Q: The target is bacterial dihydrofolate reductase: MTSKDSRPRLTLIAAMDENRLIGADGDMPWHIPGDLPRFKRLTTGKPILMGRKTFESIGRALPNRHNIVLSRSSALDARDDITRVASVEAALAAAGDAPELMVIGGAEVYRLVLAAADCLDITHIQAEYAGDTWFPPVDWSAWRIEAEQYIAADGQTPAHRFVTWVRAAV

The starting design is a 75-residue minibinder: SKKEKRRAFLKELEEKVEKAKGLGLSYDEGYKILEELKKEKDRFYEEMKVKSGFYRLGVELALDFLEEFIEENRQ

Co-folded model of the target and the binder:
């Protein structure tokens, strides 16, 4: 494992409801108009890490980003538009000298990386939905808000906030 | 099924994007095609009740790829 001083900052980006739900049947049950533009702004030009199920749900490699897919199967090695890795350590190595590696999901990948994460860029949706996929539990007392933007409910869109969480300083 | 129809739409959209990139279009022609593809996307989203999630991300980024190509080749 490379030292923390020489590796990319590890940032998890996700949208979740009040119960940490991130998905239902391979989709999201909400529509948050600002979330996709925020995702694009935060990830463009950076390496991104995702699990195979997330890659398959997107349906393509995301342009203008180094796409790293965590999968034990070598089947994806035939593709020339992604980098397949078998471990989080290999993902960090594949990100190379990039200052930041953006982890975009799914739940299994979030669980694997949360303990090592430096930053969480979360859309906190002030609603509860039914679903089948959750972000791992977070001890929020170990984190502080570095930035946030509140968006009030508007028609069919629930109230939400875009929050950048960083680990609390010792 | 919904998943099969979604995958087929995205594949067809990507094929149209690649075809458009190969046509040597002017800036204005490129944007005209991009706008027509966006209308196809909007109709498909309404027809299939697509809300959010990674599927929308994949579709919309495919269109962003064409837009970026048009902007990079505006000469």
């Amino acid at each position: 494992m490379t030292s923390k001083d020489s590796r990319p900052r590890l940032t998890l980006i996700a949208a979740m409801d009040e119960n940490r739900l991130i998905g239902a049947d391979g989709d999201m049950p909400w529509h948050i108009p600002g979330d996709l533009p925020r995702f694009k702004r935060l990830t463009t030009g950076k390496p991104i890490l995702m699990g195979r199920k997330t890659f398959e749900s997107i349906g393509r490699a995301l342009p203008n980003r180094h796409n790293i897919v965590l999968s034990r199967s070598s089947a994806l090695d035939a593709r020339d538009d992604i980098t397949r890795v078998a471990s989080v350590e290999a993902a960090l190595a594949a990100a190379g000298d990039a200052p930041e590696l953006m982890v975009i999901g799914g739940a299994e990948v979030y669980r694997l990386v949360l303990a090592a994460a430096d930053c969480l860029d979360i859309t906190h949706i002030q609603a509860e939905y039914a679903g089948d996929t959750w972000f791992p539990p977070v001890d929020w007392s170990a984190w502080r808000i570095e930035a946030e933007q509140y968006i009030a409910a508007d028609g069919q869109t629930p109230a939400h906030r875009f929050v950048t969480w960083v680990r609390a300083a010792v | 099924s919904k998943k099969e129809k979604r995958r087929a739409f995205l594949k067809e959209l990507e094929e149209k994007v690649e075809k458009a990139k190969g046509l040597g279009l002017s800036y204005d022609e490129g944007y005209k095609i991009l706008e027509e593809l966006k209308k196809e996307k909007d109709r498909f989203y309404e027809e299939m009740k697509v809300k959010s999630g990674f599927y929308r991300l994949g579709v919309e980024l495919a269109l962003d790829f064409l837009e970026e190509f048009i902007e990079e080749n505006r000469q």

A: The structures and outcomes here are all computed, so every statement about binding is a prediction rather than a measurement.

Q: Give me a call on the binder swap K3->N: keep, cut, or indifferent?

A: Indifferent; predicted binding is flat, and the starting design remains the incumbent. Neither lysine nor asparagine at this helix 1 position makes lasting contact with the target.

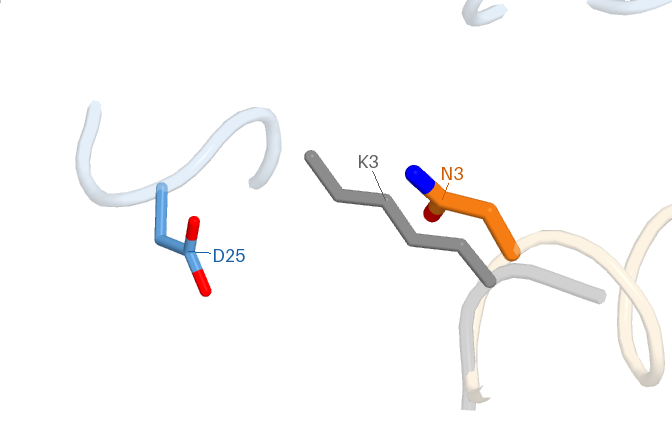
K3->N is shown with target D25, with the old side chain in gray, the new one in orange and the target in blue. In every panel, a dashed line is a polar contact in that particular model; some don't hold up in repeat predictions, and the text doesn't count them.

Q: Claim: the L61->G design is predicted to bind better than the incumbent. Agree or disagree?

A: Agree; modelled binding is far better, and this becomes the incumbent. In helix 3, leucine rests against target K40 and L62, whereas glycine only grazes target R60 and P63. Binder E60 gains a salt bridge to target K40, and a hydrogen bond from binder K51 to target P29 replaces one from binder S52 to target W30. Removing bulk may let the helix settle more comfortably.

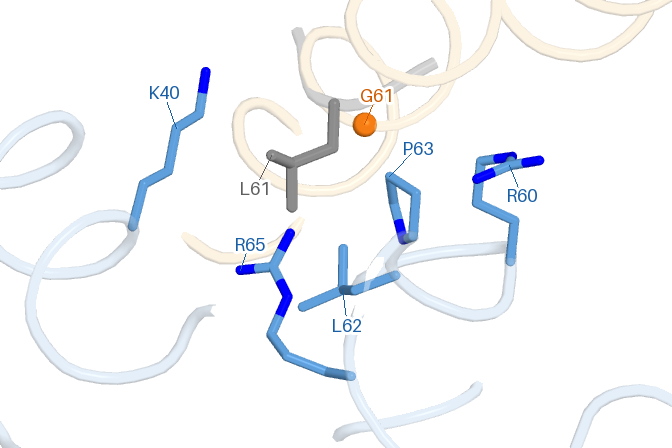
L61->G is shown with target K40, R60, L62, P63 and R65.

Q: Can I order E68->N without worrying about losing binding?

A: Yes, binding is predicted to improve, and the swap carries forward. The helix 3 glutamate only brushes target P63 and N64 in the incumbent. The shorter, neutral asparagine hydrogen-bonds to N64, which plausibly explains the gain.

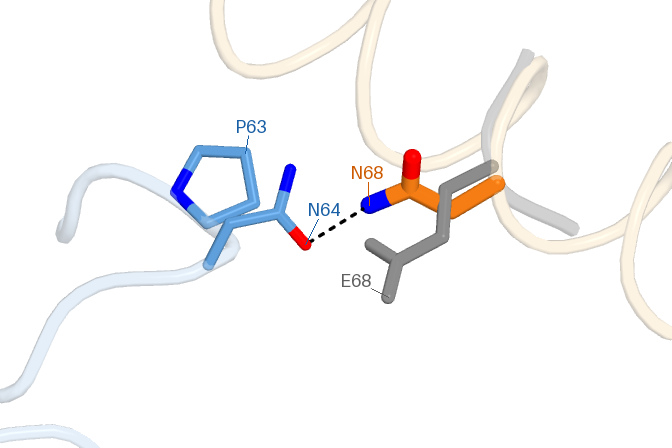
E68->N is shown with target P63 and N64.

Q: Does S52->F improve binding, or is it a liability?

A: It's a severe liability in the prediction, so serine stays. This loop serine sits against target D27 and hydrogen-bonds to it. With phenylalanine, the binder cannot be placed reliably, so crowding by the ring is only a guess.

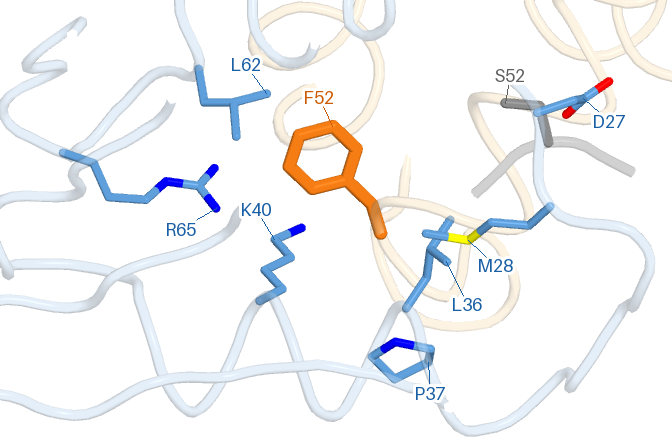
S52->F is laid onto the earlier design's pose, with target residues including D27, M28 and L36.

Q: What's your call on G53->F: keep, cut, or indifferent?

A: Keep; predicted binding improves, making this the incumbent. Glycine in helix 3 hardly reaches the target, while phenylalanine nestles among target M28, D35, L36 and F39. The ring probably helps by covering this largely hydrophobic patch. Binder K2 also gains a salt bridge to target D27.

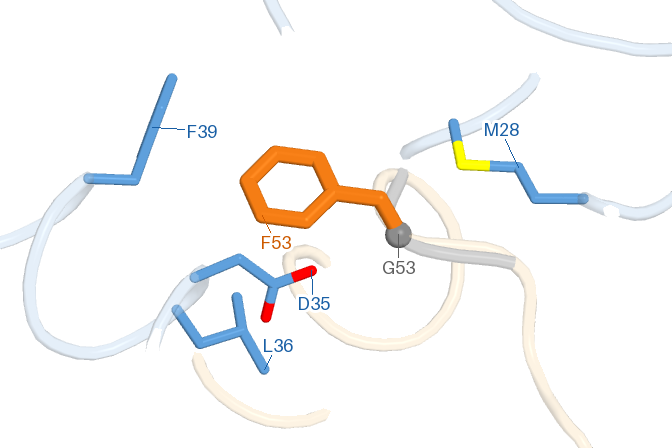
G53->F is shown with target M28, D35, L36 and F39.

Q: Claim: F65->E beats the incumbent on predicted binding. Agree or disagree?

A: Agree; it is computed to bind better and takes over as incumbent. The helix 3 phenylalanine only skims target R60 and P63. Glutamate forms a salt bridge with R60, so a complementary charge seems more useful here than a loosely placed ring.

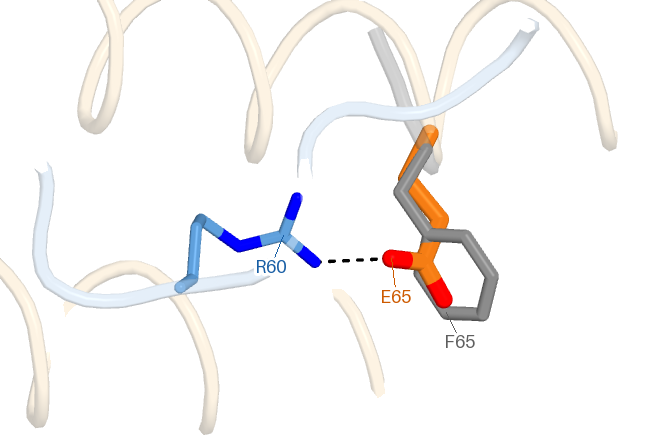
F65->E is shown with target R60.

Q: Can I order A62->Q without risking binding?

A: No, binding is expected to drop, so alanine stays. Both residues lie against target R60 from helix 3. Glutamine adds a hydrogen bond to it, but binder E14 loses its salt bridge to that arginine. The longer side chain may disturb the fit around R60.

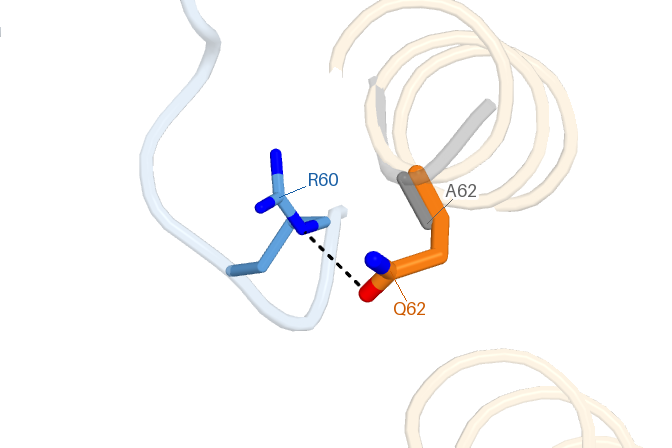
A62->Q is shown with target R60.

Q: Is L10->W an improvement or a liability?

A: It's a predicted liability and is dropped. Leucine in helix 1 touches target G59, and tryptophan extends that contact to target R60. The added contact doesn't explain the decline, though the large ring may fit awkwardly against this target loop.

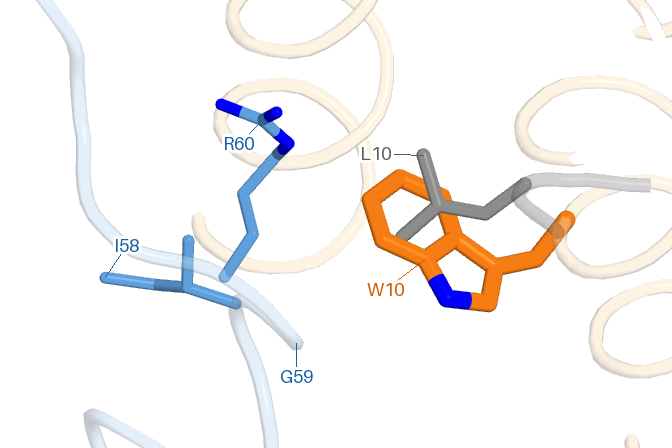
L10->W is shown with target I58, G59 and R60.

Q: Give me a call on E14->Q: keep, cut, or indifferent?

A: Indifferent; modelled binding is level, and the incumbent stands. The helix 1 glutamate forms a salt bridge with target R60, while glutamine makes only glancing contact with target G59 and R60. That bridge appears dispensable when a similarly shaped polar residue takes its place.

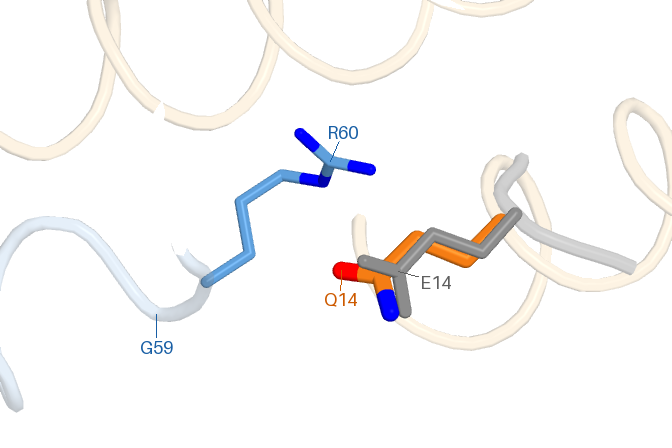
E14->Q is shown with target G59 and R60.

Q: Claim: the E14->L design is a better predicted binder than the incumbent. Agree or disagree?

A: Disagree; it is predicted to bind worse and is set aside. Leucine trades the salt bridge for simple contact with target R60, and binder R56 loses its bridge to target D35. Since neutral glutamine is tolerated, the cost probably comes from leucine's greasy, branched side chain rather than the lost charge alone.

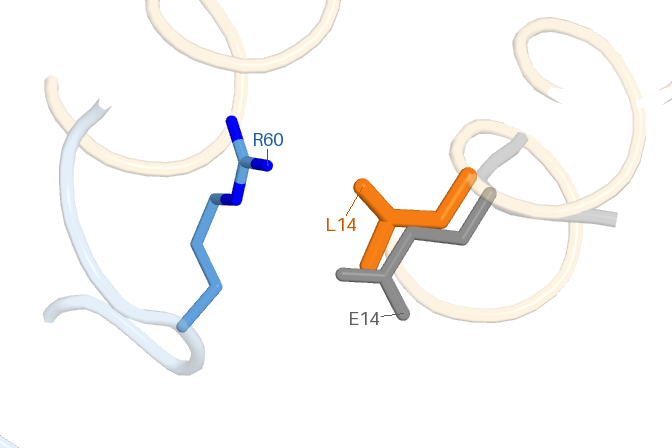
E14->L is shown with target R60.

Q: Can I order A62->R without worrying about losing binding?

A: No, computed binding falls sharply, and the incumbent holds. Arginine touches target R60 as alanine does, but brings a positive charge beside it. Binder G61 loses its backbone hydrogen bond to R60, and binder L10 leaves target G59. Together with the glutamine result, this suggests that bulk hurts here and repulsion compounds it.

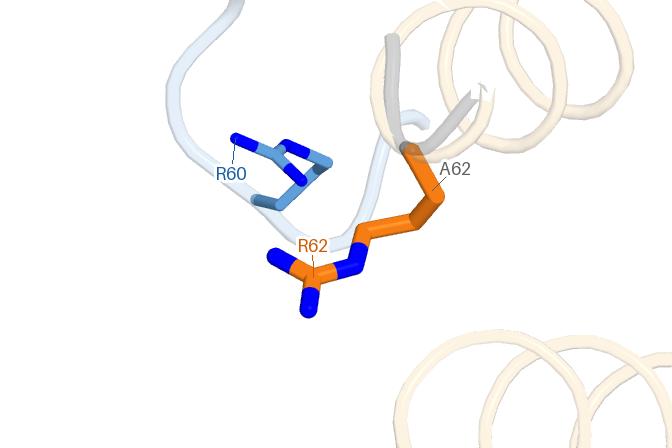
A62->R is shown with target R60.

Q: Does D64->Q improve binding, or is it a liability?

A: Neither; the prediction is neutral, so aspartate stays. Its salt bridge from helix 3 to target K40 becomes a hydrogen bond, and glutamine also leans on target P63. The new contacts seem to compensate for the lost charge pair.

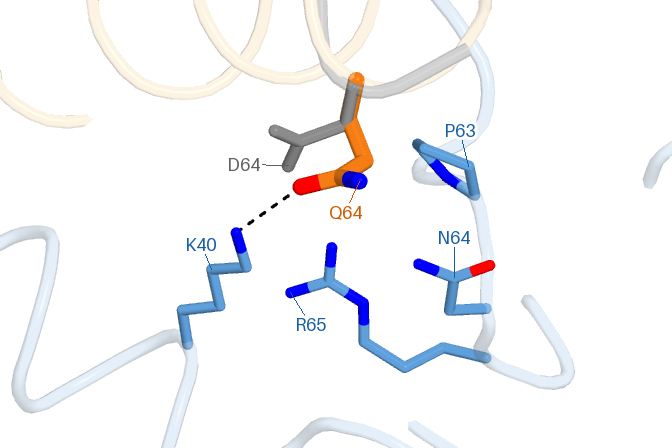
D64->Q is shown with target K40, P63, N64 and R65.

Q: Keep, cut, or indifferent on F53->L?

A: Indifferent; expected binding hardly moves, and phenylalanine remains. Leucine retains the contacts with target M28, D35 and L36 but misses F39. A sizeable hydrophobic side chain appears sufficient, whether or not it is aromatic.

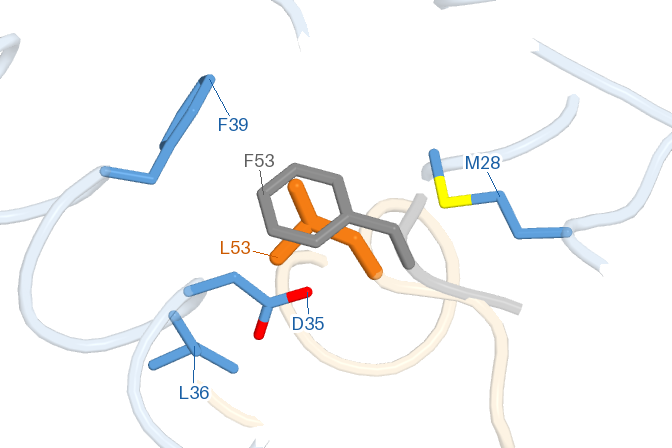
F53->L is shown with target M28, D35, L36 and F39.

Q: Claim: R6->E gives better modelled binding than the incumbent. Agree or disagree?

A: Disagree; the two are predicted to be about equal, and arginine stays. Its salt bridge from helix 1 to target D27 disappears, and glutamate finds no stable partner. Binder S52 also loses its backbone hydrogen bond to D27, so neither link looks essential.

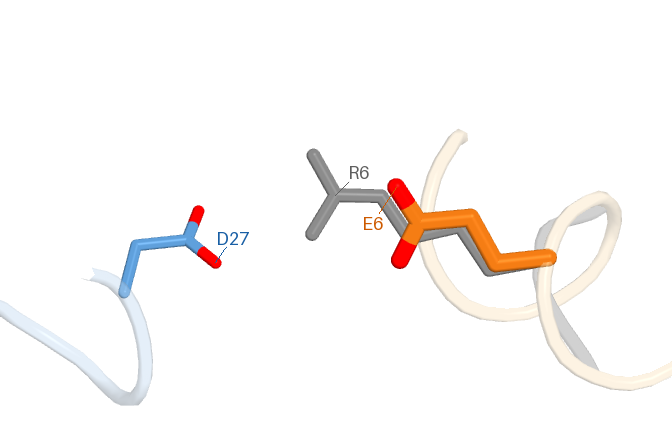
R6->E is shown with target D27.

Q: Can I order S52->D without giving up binding?

A: Yes, binding is expected to hold steady, though the incumbent is unchanged. The backbone hydrogen bond to target D27 gives way to simple contact, with two negative charges close together. The contacts don't explain this tolerance, but the contrast with phenylalanine suggests size matters more than charge here.

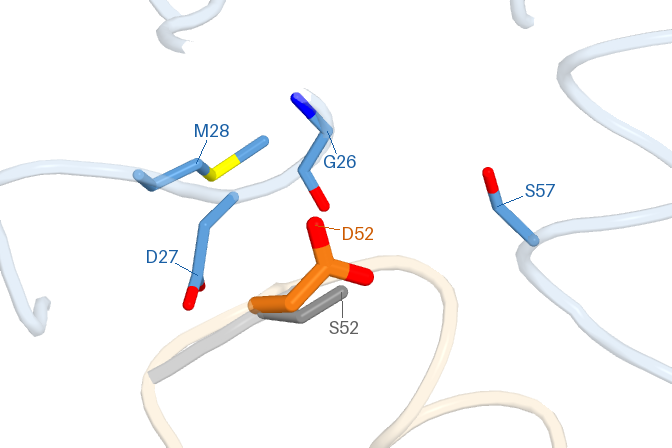
S52->D is shown with target G26, D27, M28 and S57.

Q: Does E14->R help binding, or is it a liability?

A: It's a large predicted liability, so glutamate stays. The salt bridge with target R60 turns into a close approach of two positive charges, and binder A62 loses contact with R60. That A62 contact also disappears with the tolerated glutamine, making repulsion the likelier cause.

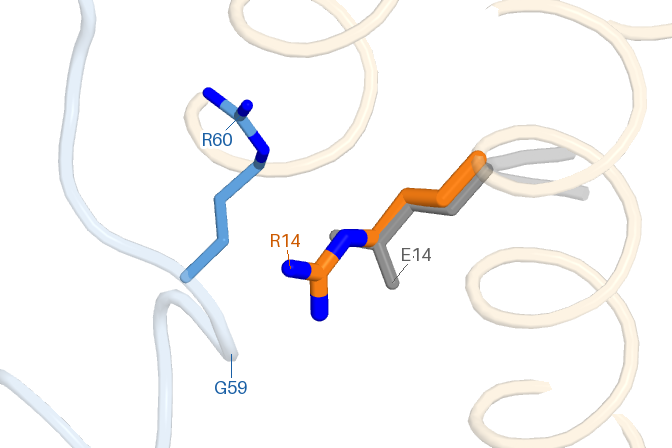
E14->R is shown with target G59 and R60.

Q: Give me a call on G58->W: keep, cut, or indifferent?

A: Cut; predicted binding is far worse. The helix 3 glycine lightly touches target I58, R60 and L62, while tryptophan presses against target I58, G59 and R60. Binder L10 loses target G59, and the links to target D27 rearrange. The ring may act as a wedge where the helix needs to lie close.

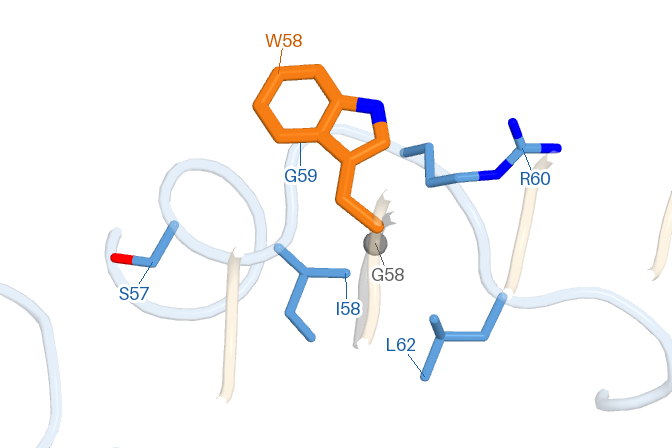
G58->W is shown with target S57, I58, G59, R60 and L62.

Q: Claim: the E65->D design is predicted to bind better than the incumbent. Agree or disagree?

A: Disagree; computed binding is about equal, so glutamate stays. Both acids form a salt bridge with target R60, suggesting that the negative charge matters more than the exact reach.

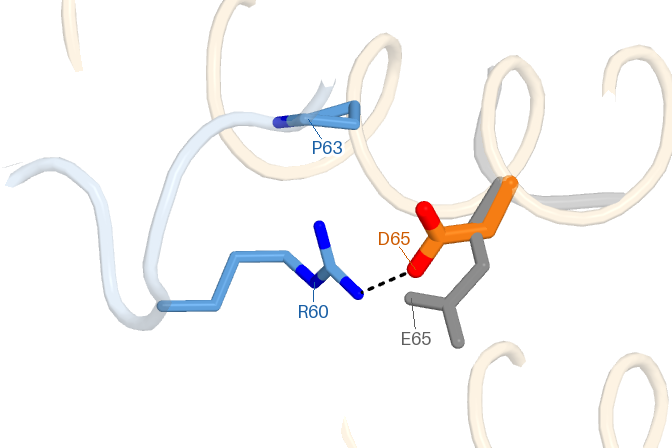
E65->D is shown with target R60 and P63.

Q: Which design comes out best overall?

A: The one carrying L61->G + E68->N + G53->F + F65->E. It is predicted to bind far better than the start, and its interface is modelled with confidence.

Its sequence is: SKKEKRRAFLKELEEKVEKAKGLGLSYDEGYKILEELKKEKDRFYEEMKVKSFFYRLGVEGALDELENFIEENRQ

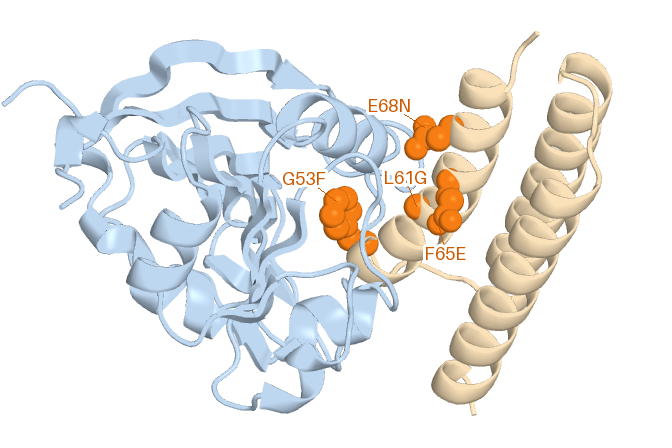
The whole final complex is shown with the target in pale blue, the binder in pale orange and the side chains that differ from the start as orange spheres.

Q: What does this target want from a binder?

A: The predictions favor an interface carried mainly by binder helix 3. Position 53 suits phenylalanine or leucine against target M28 and L36. Binder F54 and L57 extend that hydrophobic face, though no swap tests them. Farther along, the predictions favor an acid at 65 for target R60 and asparagine at 68 for target N64, while either aspartate or glutamine at 64 serves target K40.

They also favor small binder residues facing the target loop around R60: glycine at 58 and 61, and alanine at 62. In helix 1, leucine is preferred to tryptophan at 10, and glutamate or glutamine to leucine at 14. The main things to avoid in the binder are large rings at 52 or 58, leucine's bulk at 61, and positive charge at 14 or 62, beside target R60.